Side-chain replacements in a nanobody against a Symploca calcium-binding protein

The target was a calcium-binding protein from an unclassified Symploca, possibly a single domain of it: MSYFLRLISLEANQTGADGFFNDDDETYIQLNGERIWEDDLETGDVVFFDDTDGFVDDIENSFFFEDFVTVSLYDEDEGLFGITEVGGNDDFLGSHIIQPTTIEPFIEVINLSESGSEYTLTYEVTSWLAV

The starting nanobody, numbered sequentially along its chain, was: QVQLQESGGGLVQAGGSLRLSCTTSGLTSNNYMISWFRQAPGEEREFVGAIYWSDGSTDYADSVKGRFTISRDNAKNTFYLQMNSLKTEDTAVYYCAAFLPLPRSSTVYPVYWGQGTQVTVSS

Backbone model:
């Protein structure tokens, strides 16, 4: 089964417990381990994916996948002088497997809540038209 | 930046032929697929056919097999949909789309859409 994914919104309900994360750290989205979107998020921010802002390499907000795709969220720790391999490691904020069981279009709301954070991701899945 | 633009749509009588063009820019990889889709008013977008850059292989929806042919002209960065033996049910807006792999051999593809071109088949 073949599908199209479109991101709708990302809500940063809590970017880190006890101020553990720097508010200037980049938050990024991976699809199957590949970074496709990034931005600086603070608690209370809501992103609507209605333009190309934050998408890596001018990727449009439309993604094809077969069977399933894993969406993951990370917080990038920028080490000394903005060099990530010096003094920093990315924090994992959660993941979700998108595995549609229907050909009907649907919107799904998921929560990602690892490392003392809380995010809400909303996306739409449409099917490749069956023969 | 990847961009696609369709052209060649218009009015044609049933049994006639029409060739659509999809002019591309910004495709810097040799590992992509170009697809044609169509959408009639009030209907979902329907797969028409695809061509793979790597080996030039094609695939078509059953409803168009034997009537439609996809080809390419790399010198012009252009892909074609040749539509023969047109039927009234082929009336739709036709879109081309490019499916590009992510660098790490991911099974997920960013998709870039053209703006569409109208094809109307009269009886």

All structures were computer models, and every binding outcome was a prediction drawn from them rather than a measurement.

1. The first step, p.Leu102Gln, replaced a CDR3 leucine that rested against target Glu34 and Ile36. Predicted affinity decreased sharply, so the starting sequence remained the working design. Glutamine touched only Glu34, and binder Arg104 lost a backbone hydrogen bond to that residue. A polar amide probably made a poor substitute for leucine's hydrophobic surface.

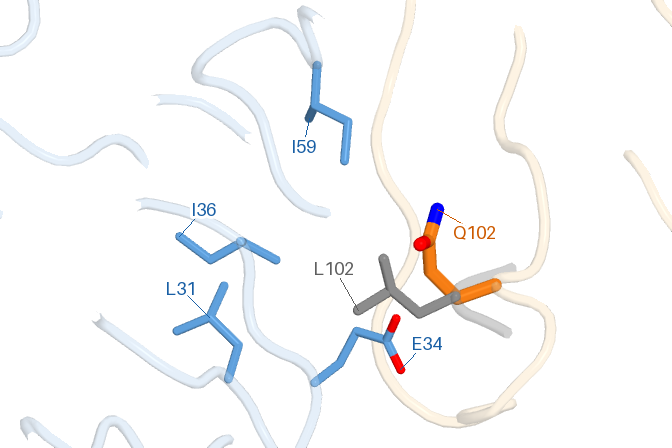
p.Leu102Gln near target Leu31, Glu34, Ile36 and Ile59, with the old side chain gray, the new one orange and target residues blue. In every panel, a dashed line is a polar contact in that particular model; the description keeps to bonds found in a majority of the models.

2. Pro110 in CDR3 lay against target Ile59 and Phe63 before p.Pro110Tyr. Computed binding went up, and the variant became the working design. Tyrosine kept both partners, plausibly covering this hydrophobic patch more fully. The loop's contacts also shifted: binder Ser105 took over hydrogen bonding to target Asn32 from Thr107, which paired with the backbone of target Glu66, while Leu102 and Arg104 each gave up a contact.

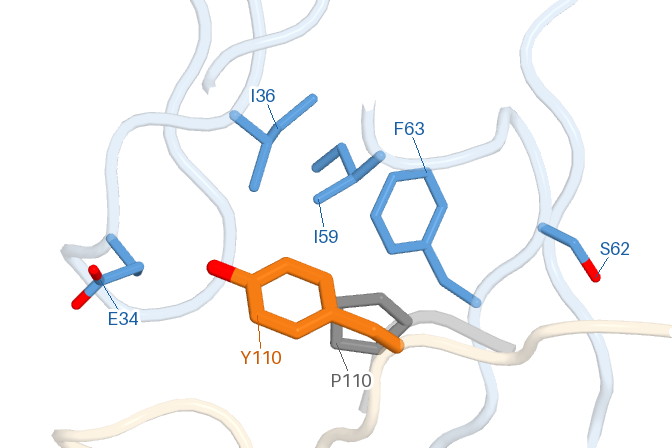
p.Pro110Tyr with target Glu34, Ile36, Ile59, Ser62 and Phe63.

3. The replacement p.Ile34Val shortened a CDR1 residue that had no consistent contact with the target. Predicted affinity was essentially unchanged, and isoleucine stayed. Valine made no lasting contact either, so the missing methyl group apparently mattered little.

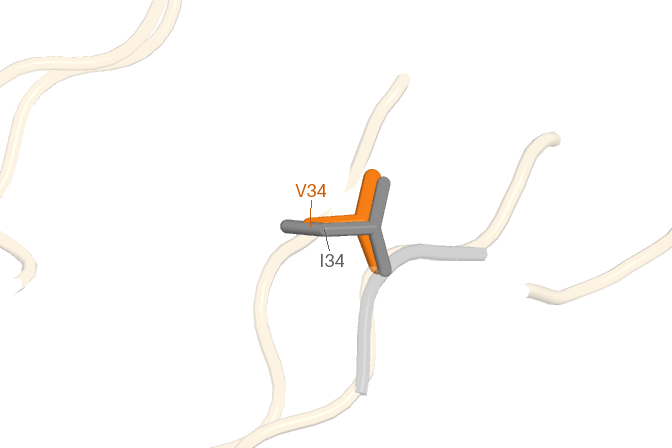
p.Ile34Val, with no target residue near enough to draw.

4. Next, p.Val108Ile enlarged a CDR3 side chain that touched target Asn32 and Val69. This was predicted to diminish binding and was dropped. Isoleucine additionally reached target Phe65, but the hydrogen bonds from binder Ser105 to Asn32 and from Thr107 to target Glu66 disappeared. The extra bulk may have nudged the loop out of place.

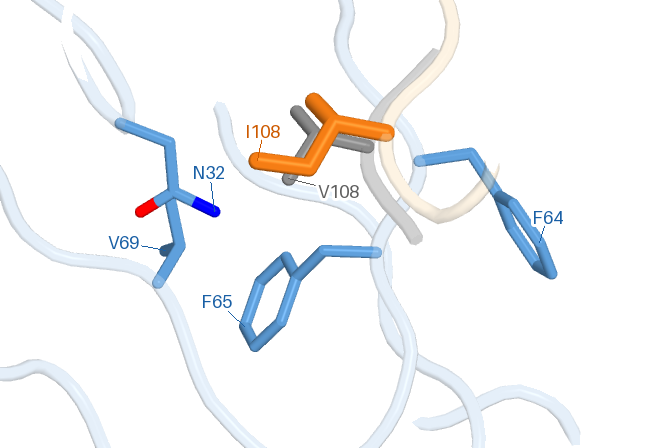
p.Val108Ile among target Asn32, Phe64, Phe65 and Val69.

5. In p.Tyr109Ile, the outgoing CDR3 tyrosine lay against target Phe64 and shared a backbone hydrogen bond with it. Computed binding went down steeply, and tyrosine was retained. Isoleucine preserved both interactions, yet binder Pro103, Ser105 and Thr107 lost contacts. The aromatic ring probably suited Phe64 better and helped support the loop.

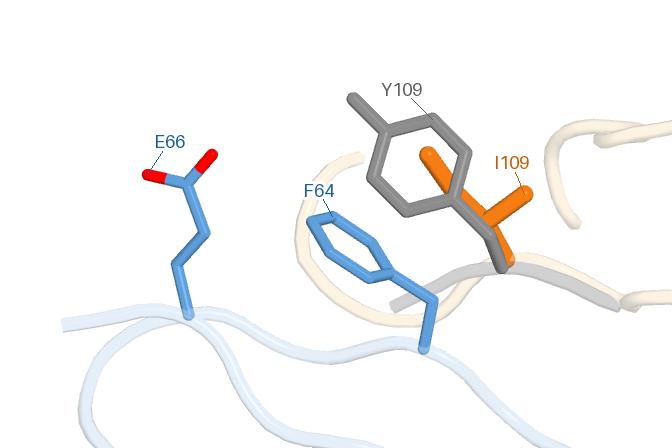
p.Tyr109Ile beside target Phe64 and Glu66.

6. The step p.Asn31Leu altered a CDR1 residue with no persistent target partner. Predicted affinity increased, and the replacement joined the working design. Leucine also stayed clear of the target, and binder Ser105 lost its hydrogen bond to target Asn32. The contacts did not explain the gain.

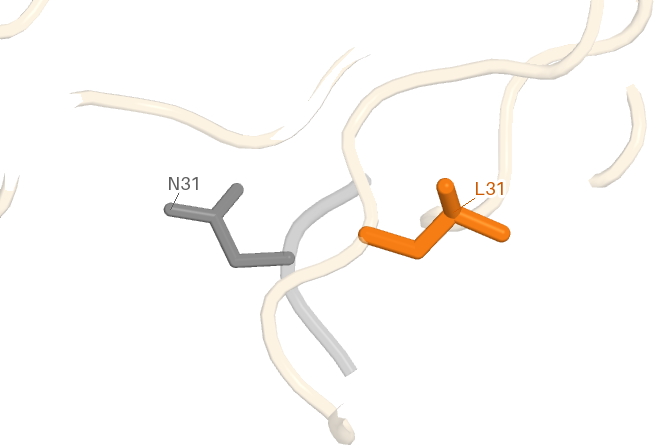
p.Asn31Leu, with no target residue within drawing range.

7. Thr107 in CDR3, changed by p.Thr107Asn, held a backbone hydrogen bond with target Glu66. The replacement was predicted to boost binding and was carried forward. Asparagine kept that bond and added others to target Asn32 and the backbone of Glu66 and Phe68. Binder Ser105 regained its bond to Asn32, although Val108 moved off that residue. The amide, which both donates and accepts hydrogen bonds, seemed well matched to this polar site.

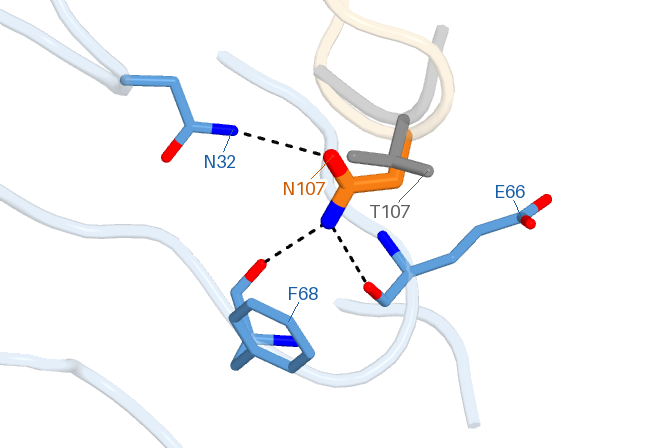
p.Thr107Asn with target Asn32, Glu66 and Phe68.

8. By now binder Val108 sat against target Phe65 and Val69, and p.Val108Thr exchanged one of its methyl groups for a hydroxyl. Computed binding held about level, so valine stayed. Threonine kept Phe65, lost Val69 and hydrogen-bonded to target Asn32, perhaps an even trade of nonpolar for polar contact.

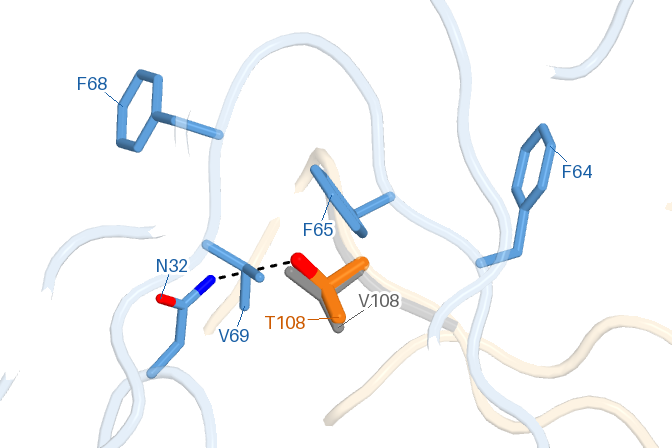
p.Val108Thr among target Asn32, Phe64, Phe65, Phe68 and Val69.

9. With p.Leu102Asp, an acid replaced the binder leucine, which now touched target Leu31 and Glu34. Predicted affinity decreased, and the variant was set aside. Aspartate lost Leu31 and brought its negative charge near that of Glu34. Repulsion and lost hydrophobic contact probably outweighed the new contacts binder Arg104 made with target Gly33 and Glu34.

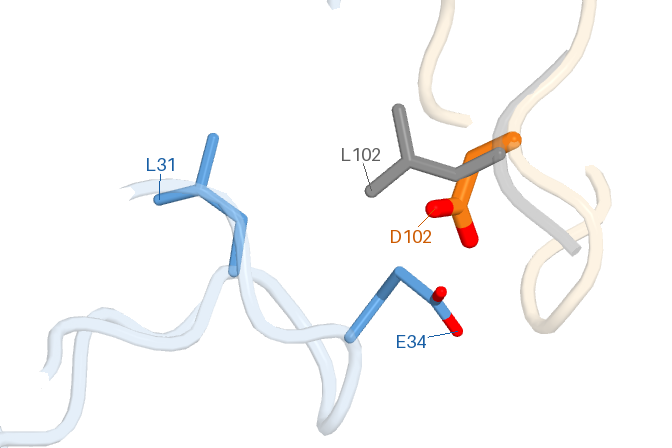
p.Leu102Asp beside target Leu31 and Glu34.

10. The replacement p.Phe99Ala removed a CDR3 ring nestled among target Phe4, Phe64 and Trp128. A large drop in computed binding followed, and phenylalanine was kept. Alanine reached none of them reliably, and binder Asn107 and Trp113 each lost a hydrogen bond. Despite some contacts gained along the loop, the gap left in this aromatic cluster was the likely cause.

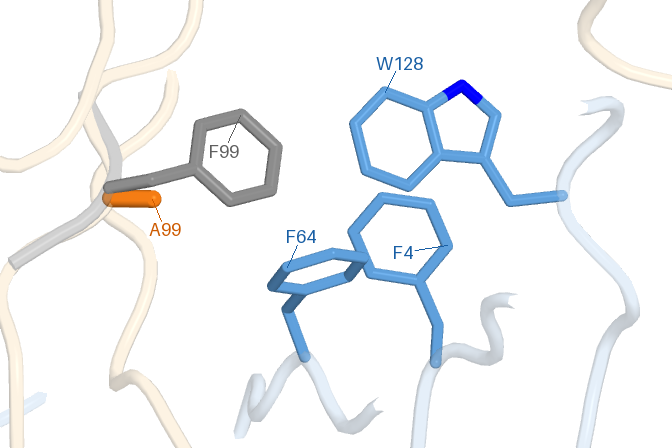
p.Phe99Ala with target Phe4, Phe64 and Trp128.

11. Tyr112, at the end of CDR3, leaned on target Glu60 before p.Tyr112Trp. Computed binding went down, leaving the working design as it was. Tryptophan kept Glu60, touched target Ile59 and hydrogen-bonded to the backbone of Asp58, while binder Met33 parted from target Trp128. The larger ring may have gained local contacts at the expense of the fit elsewhere.

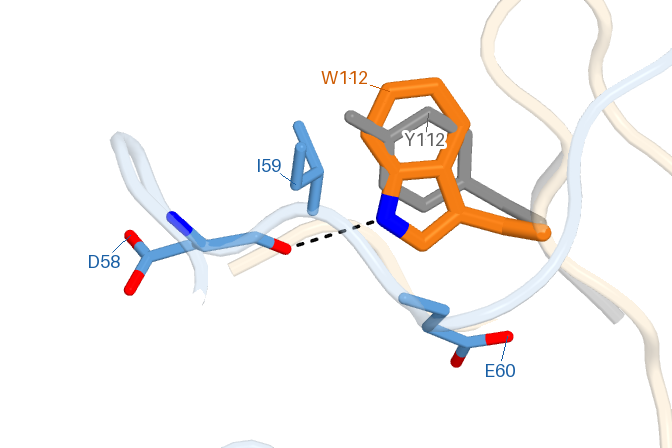
p.Tyr112Trp near target Asp58, Ile59 and Glu60.

12. The replacement p.Val108Ile was tried again in the updated working design, where the valine contacted target Phe65 and Val69. Predicted affinity decreased, and valine remained. Isoleucine touched target Leu31, Asn32 and Val69, but binder Leu102 lost Leu31 and Ser105 lost its bond to Asn32. Together with the tolerated threonine, this suggested that size mattered more here than polarity.

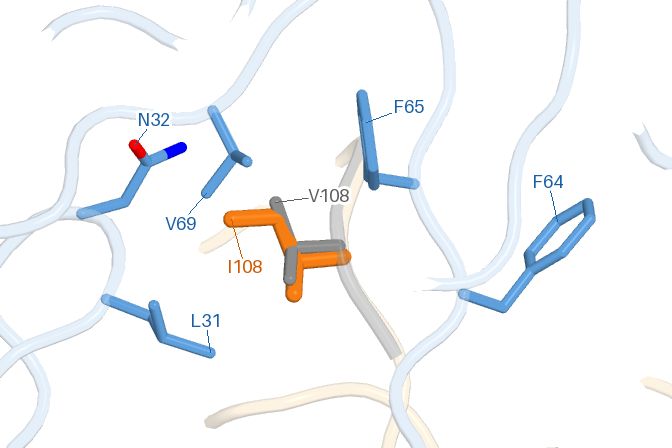
p.Val108Ile among target Leu31, Asn32, Phe64, Phe65 and Val69.

13. In p.Pro103Asn, the residue replaced was a CDR3 proline resting on target Glu34. The change was predicted to diminish binding greatly and was not kept. Asparagine hydrogen-bonded to Glu34 instead, but that probably could not make up for proline's nonpolar contact and its stiffening of the loop.

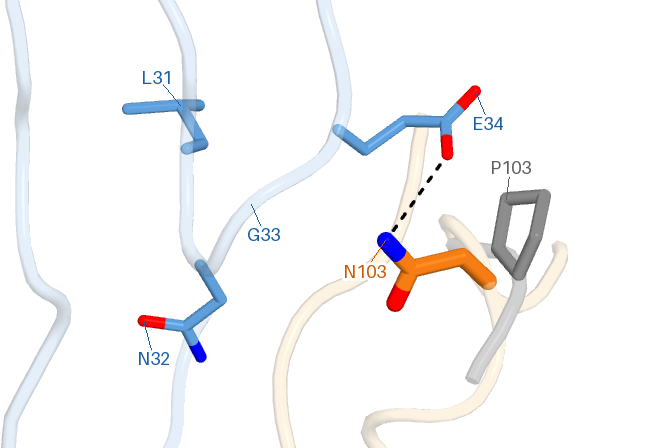
p.Pro103Asn with target Leu31, Asn32, Gly33 and Glu34.

14. The step p.Tyr109Arg returned to the binder tyrosine that lay on target Phe64 and paired with its backbone. Computed binding went down markedly, so tyrosine stayed. Arginine maintained both interactions, while binder Leu102 lost target Leu31. A long, flexible, charged side chain apparently could not stand in for the ring.

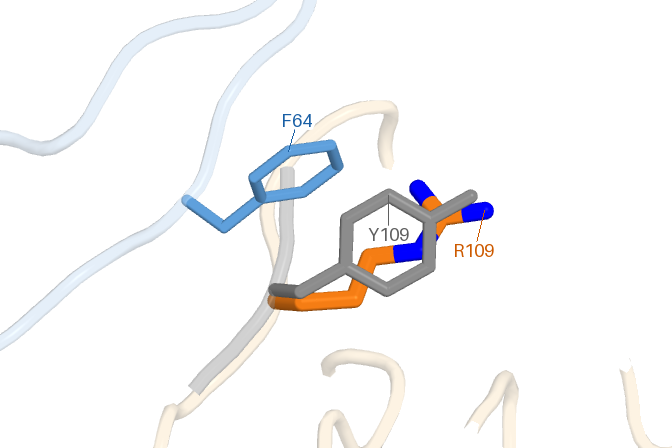
p.Tyr109Arg beside target Phe64.

15. Binder Tyr110 covered target Ile59 and Phe63 when p.Tyr110Thr was tried. Predicted affinity decreased, and the variant was discarded. Threonine only grazed target Ile59, Glu60, Ser62 and Phe63, and binder Pro103 and Ser105 lost contacts as the loop shifted. This supported the idea that the patch favored a broad side chain.

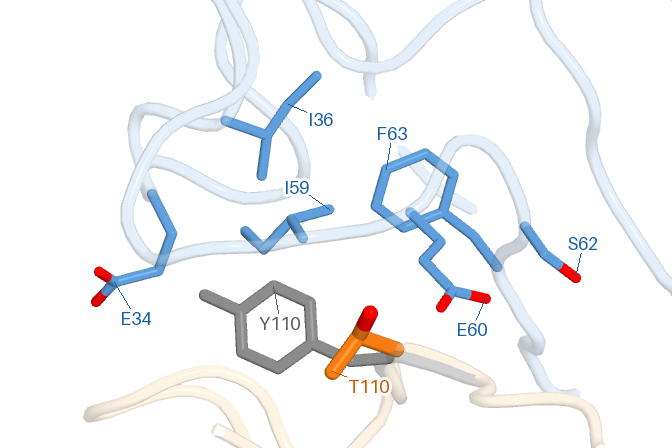
p.Tyr110Thr with target Glu34, Ile36, Ile59, Glu60, Ser62 and Phe63.

16. The CDR3 arginine replaced in p.Arg104Tyr formed a salt bridge with target Glu34. Computed binding scarcely moved, and arginine was retained. Tyrosine found no regular partner, which implied that the salt bridge had contributed little, perhaps because water competed for the charges.

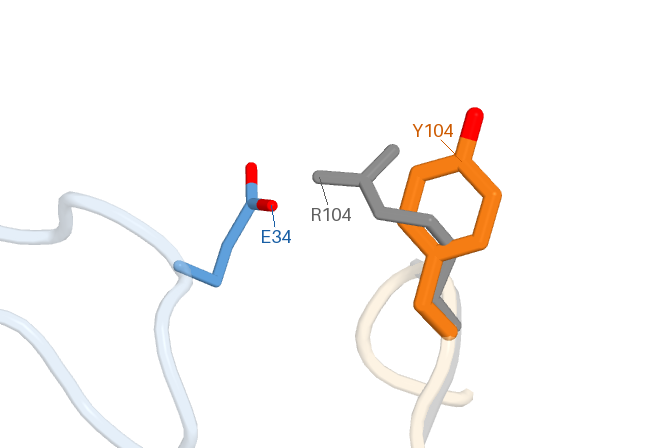
p.Arg104Tyr near target Glu34.

17. With p.Tyr112His, a smaller ring replaced the binder tyrosine lying against target Glu60. This was predicted to diminish binding and was not adopted. Histidine touched and hydrogen-bonded to both target Asp58 and Glu60. However, binder Val111 lost target Phe4 and Phe64, and Trp113 lost its backbone bond to Glu60. As with tryptophan, local gains seemed to unsettle other contacts.

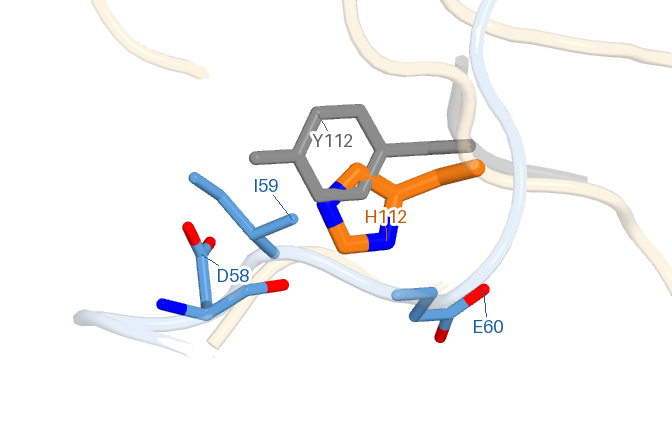
p.Tyr112His near target Asp58, Ile59 and Glu60.

18. The replacement p.Tyr109Val put a small, branched residue in place of the binder tyrosine paired with target Phe64. Predicted affinity decreased substantially, and the working design stood. Valine kept the side-chain contact and backbone bond, but binder Leu102, Ser105 and Asn107 lost interactions. Isoleucine, arginine and valine had all reached Phe64, so the aromatic ring itself was probably what counted.

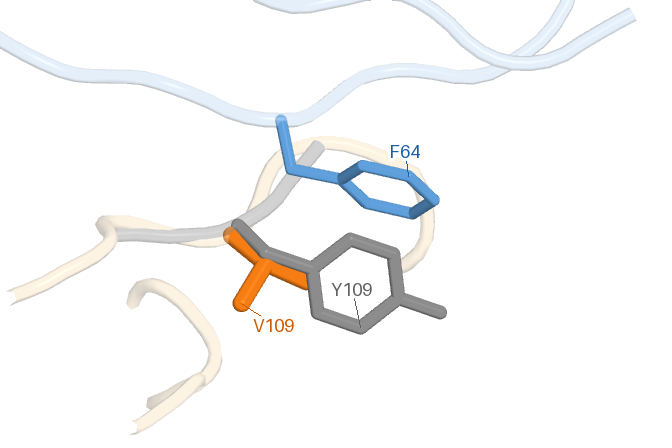
p.Tyr109Val beside target Phe64.

The best design overall was p.Asn31Leu+p.Thr107Asn+p.Pro110Tyr, with a confidently modeled interface and far higher predicted affinity than the start. Its sequence was: QVQLQESGGGLVQAGGSLRLSCTTSGLTSNLYMISWFRQAPGEEREFVGAIYWSDGSTDYADSVKGRFTISRDNAKNTFYLQMNSLKTEDTAVYYCAAFLPLPRSSNVYYVYWGQGTQVTVSS

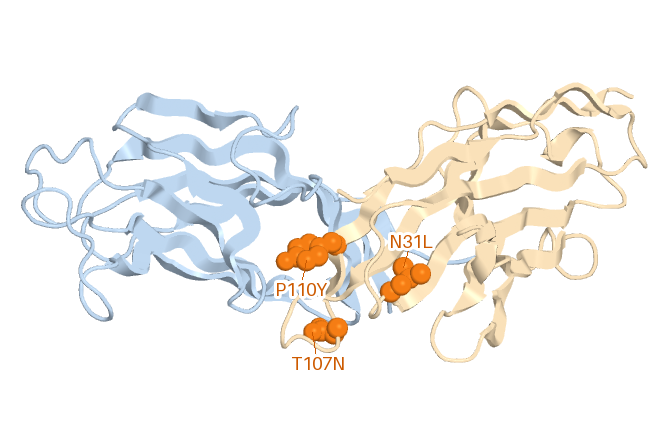
The whole final complex, with the target pale blue, the binder pale orange and side chains that differ from the start as orange spheres.

The predictions favored a binder that covered the target's aromatic surface and paired with its exposed strand. Binder Phe99 met target Phe4, Phe64 and Trp128, flanked by framework Phe37, Phe47 and Trp113, which were never varied. Binder Tyr109 and Val111 made backbone hydrogen bonds to target Phe64 and Ser62. Aromatic rings were preferred at binder positions 99, 109 and 110, the last facing target Ile59 and Phe63, and tyrosine did best of the rings tried at 112.

Around target Leu31, Asn32 and Glu34, the models favored leucine at binder position 102, proline at 103, a hydrogen-bonding asparagine at 107 and a compact valine or threonine at 108. Binder positions 34 and 104 tolerated the changes tried, and leucine at 31 helped for reasons the contacts did not reveal. The predictions argued against removing the interface rings, making 102 polar or acidic, enlarging 108, and accepting a new hydrogen bond at the cost of established packing.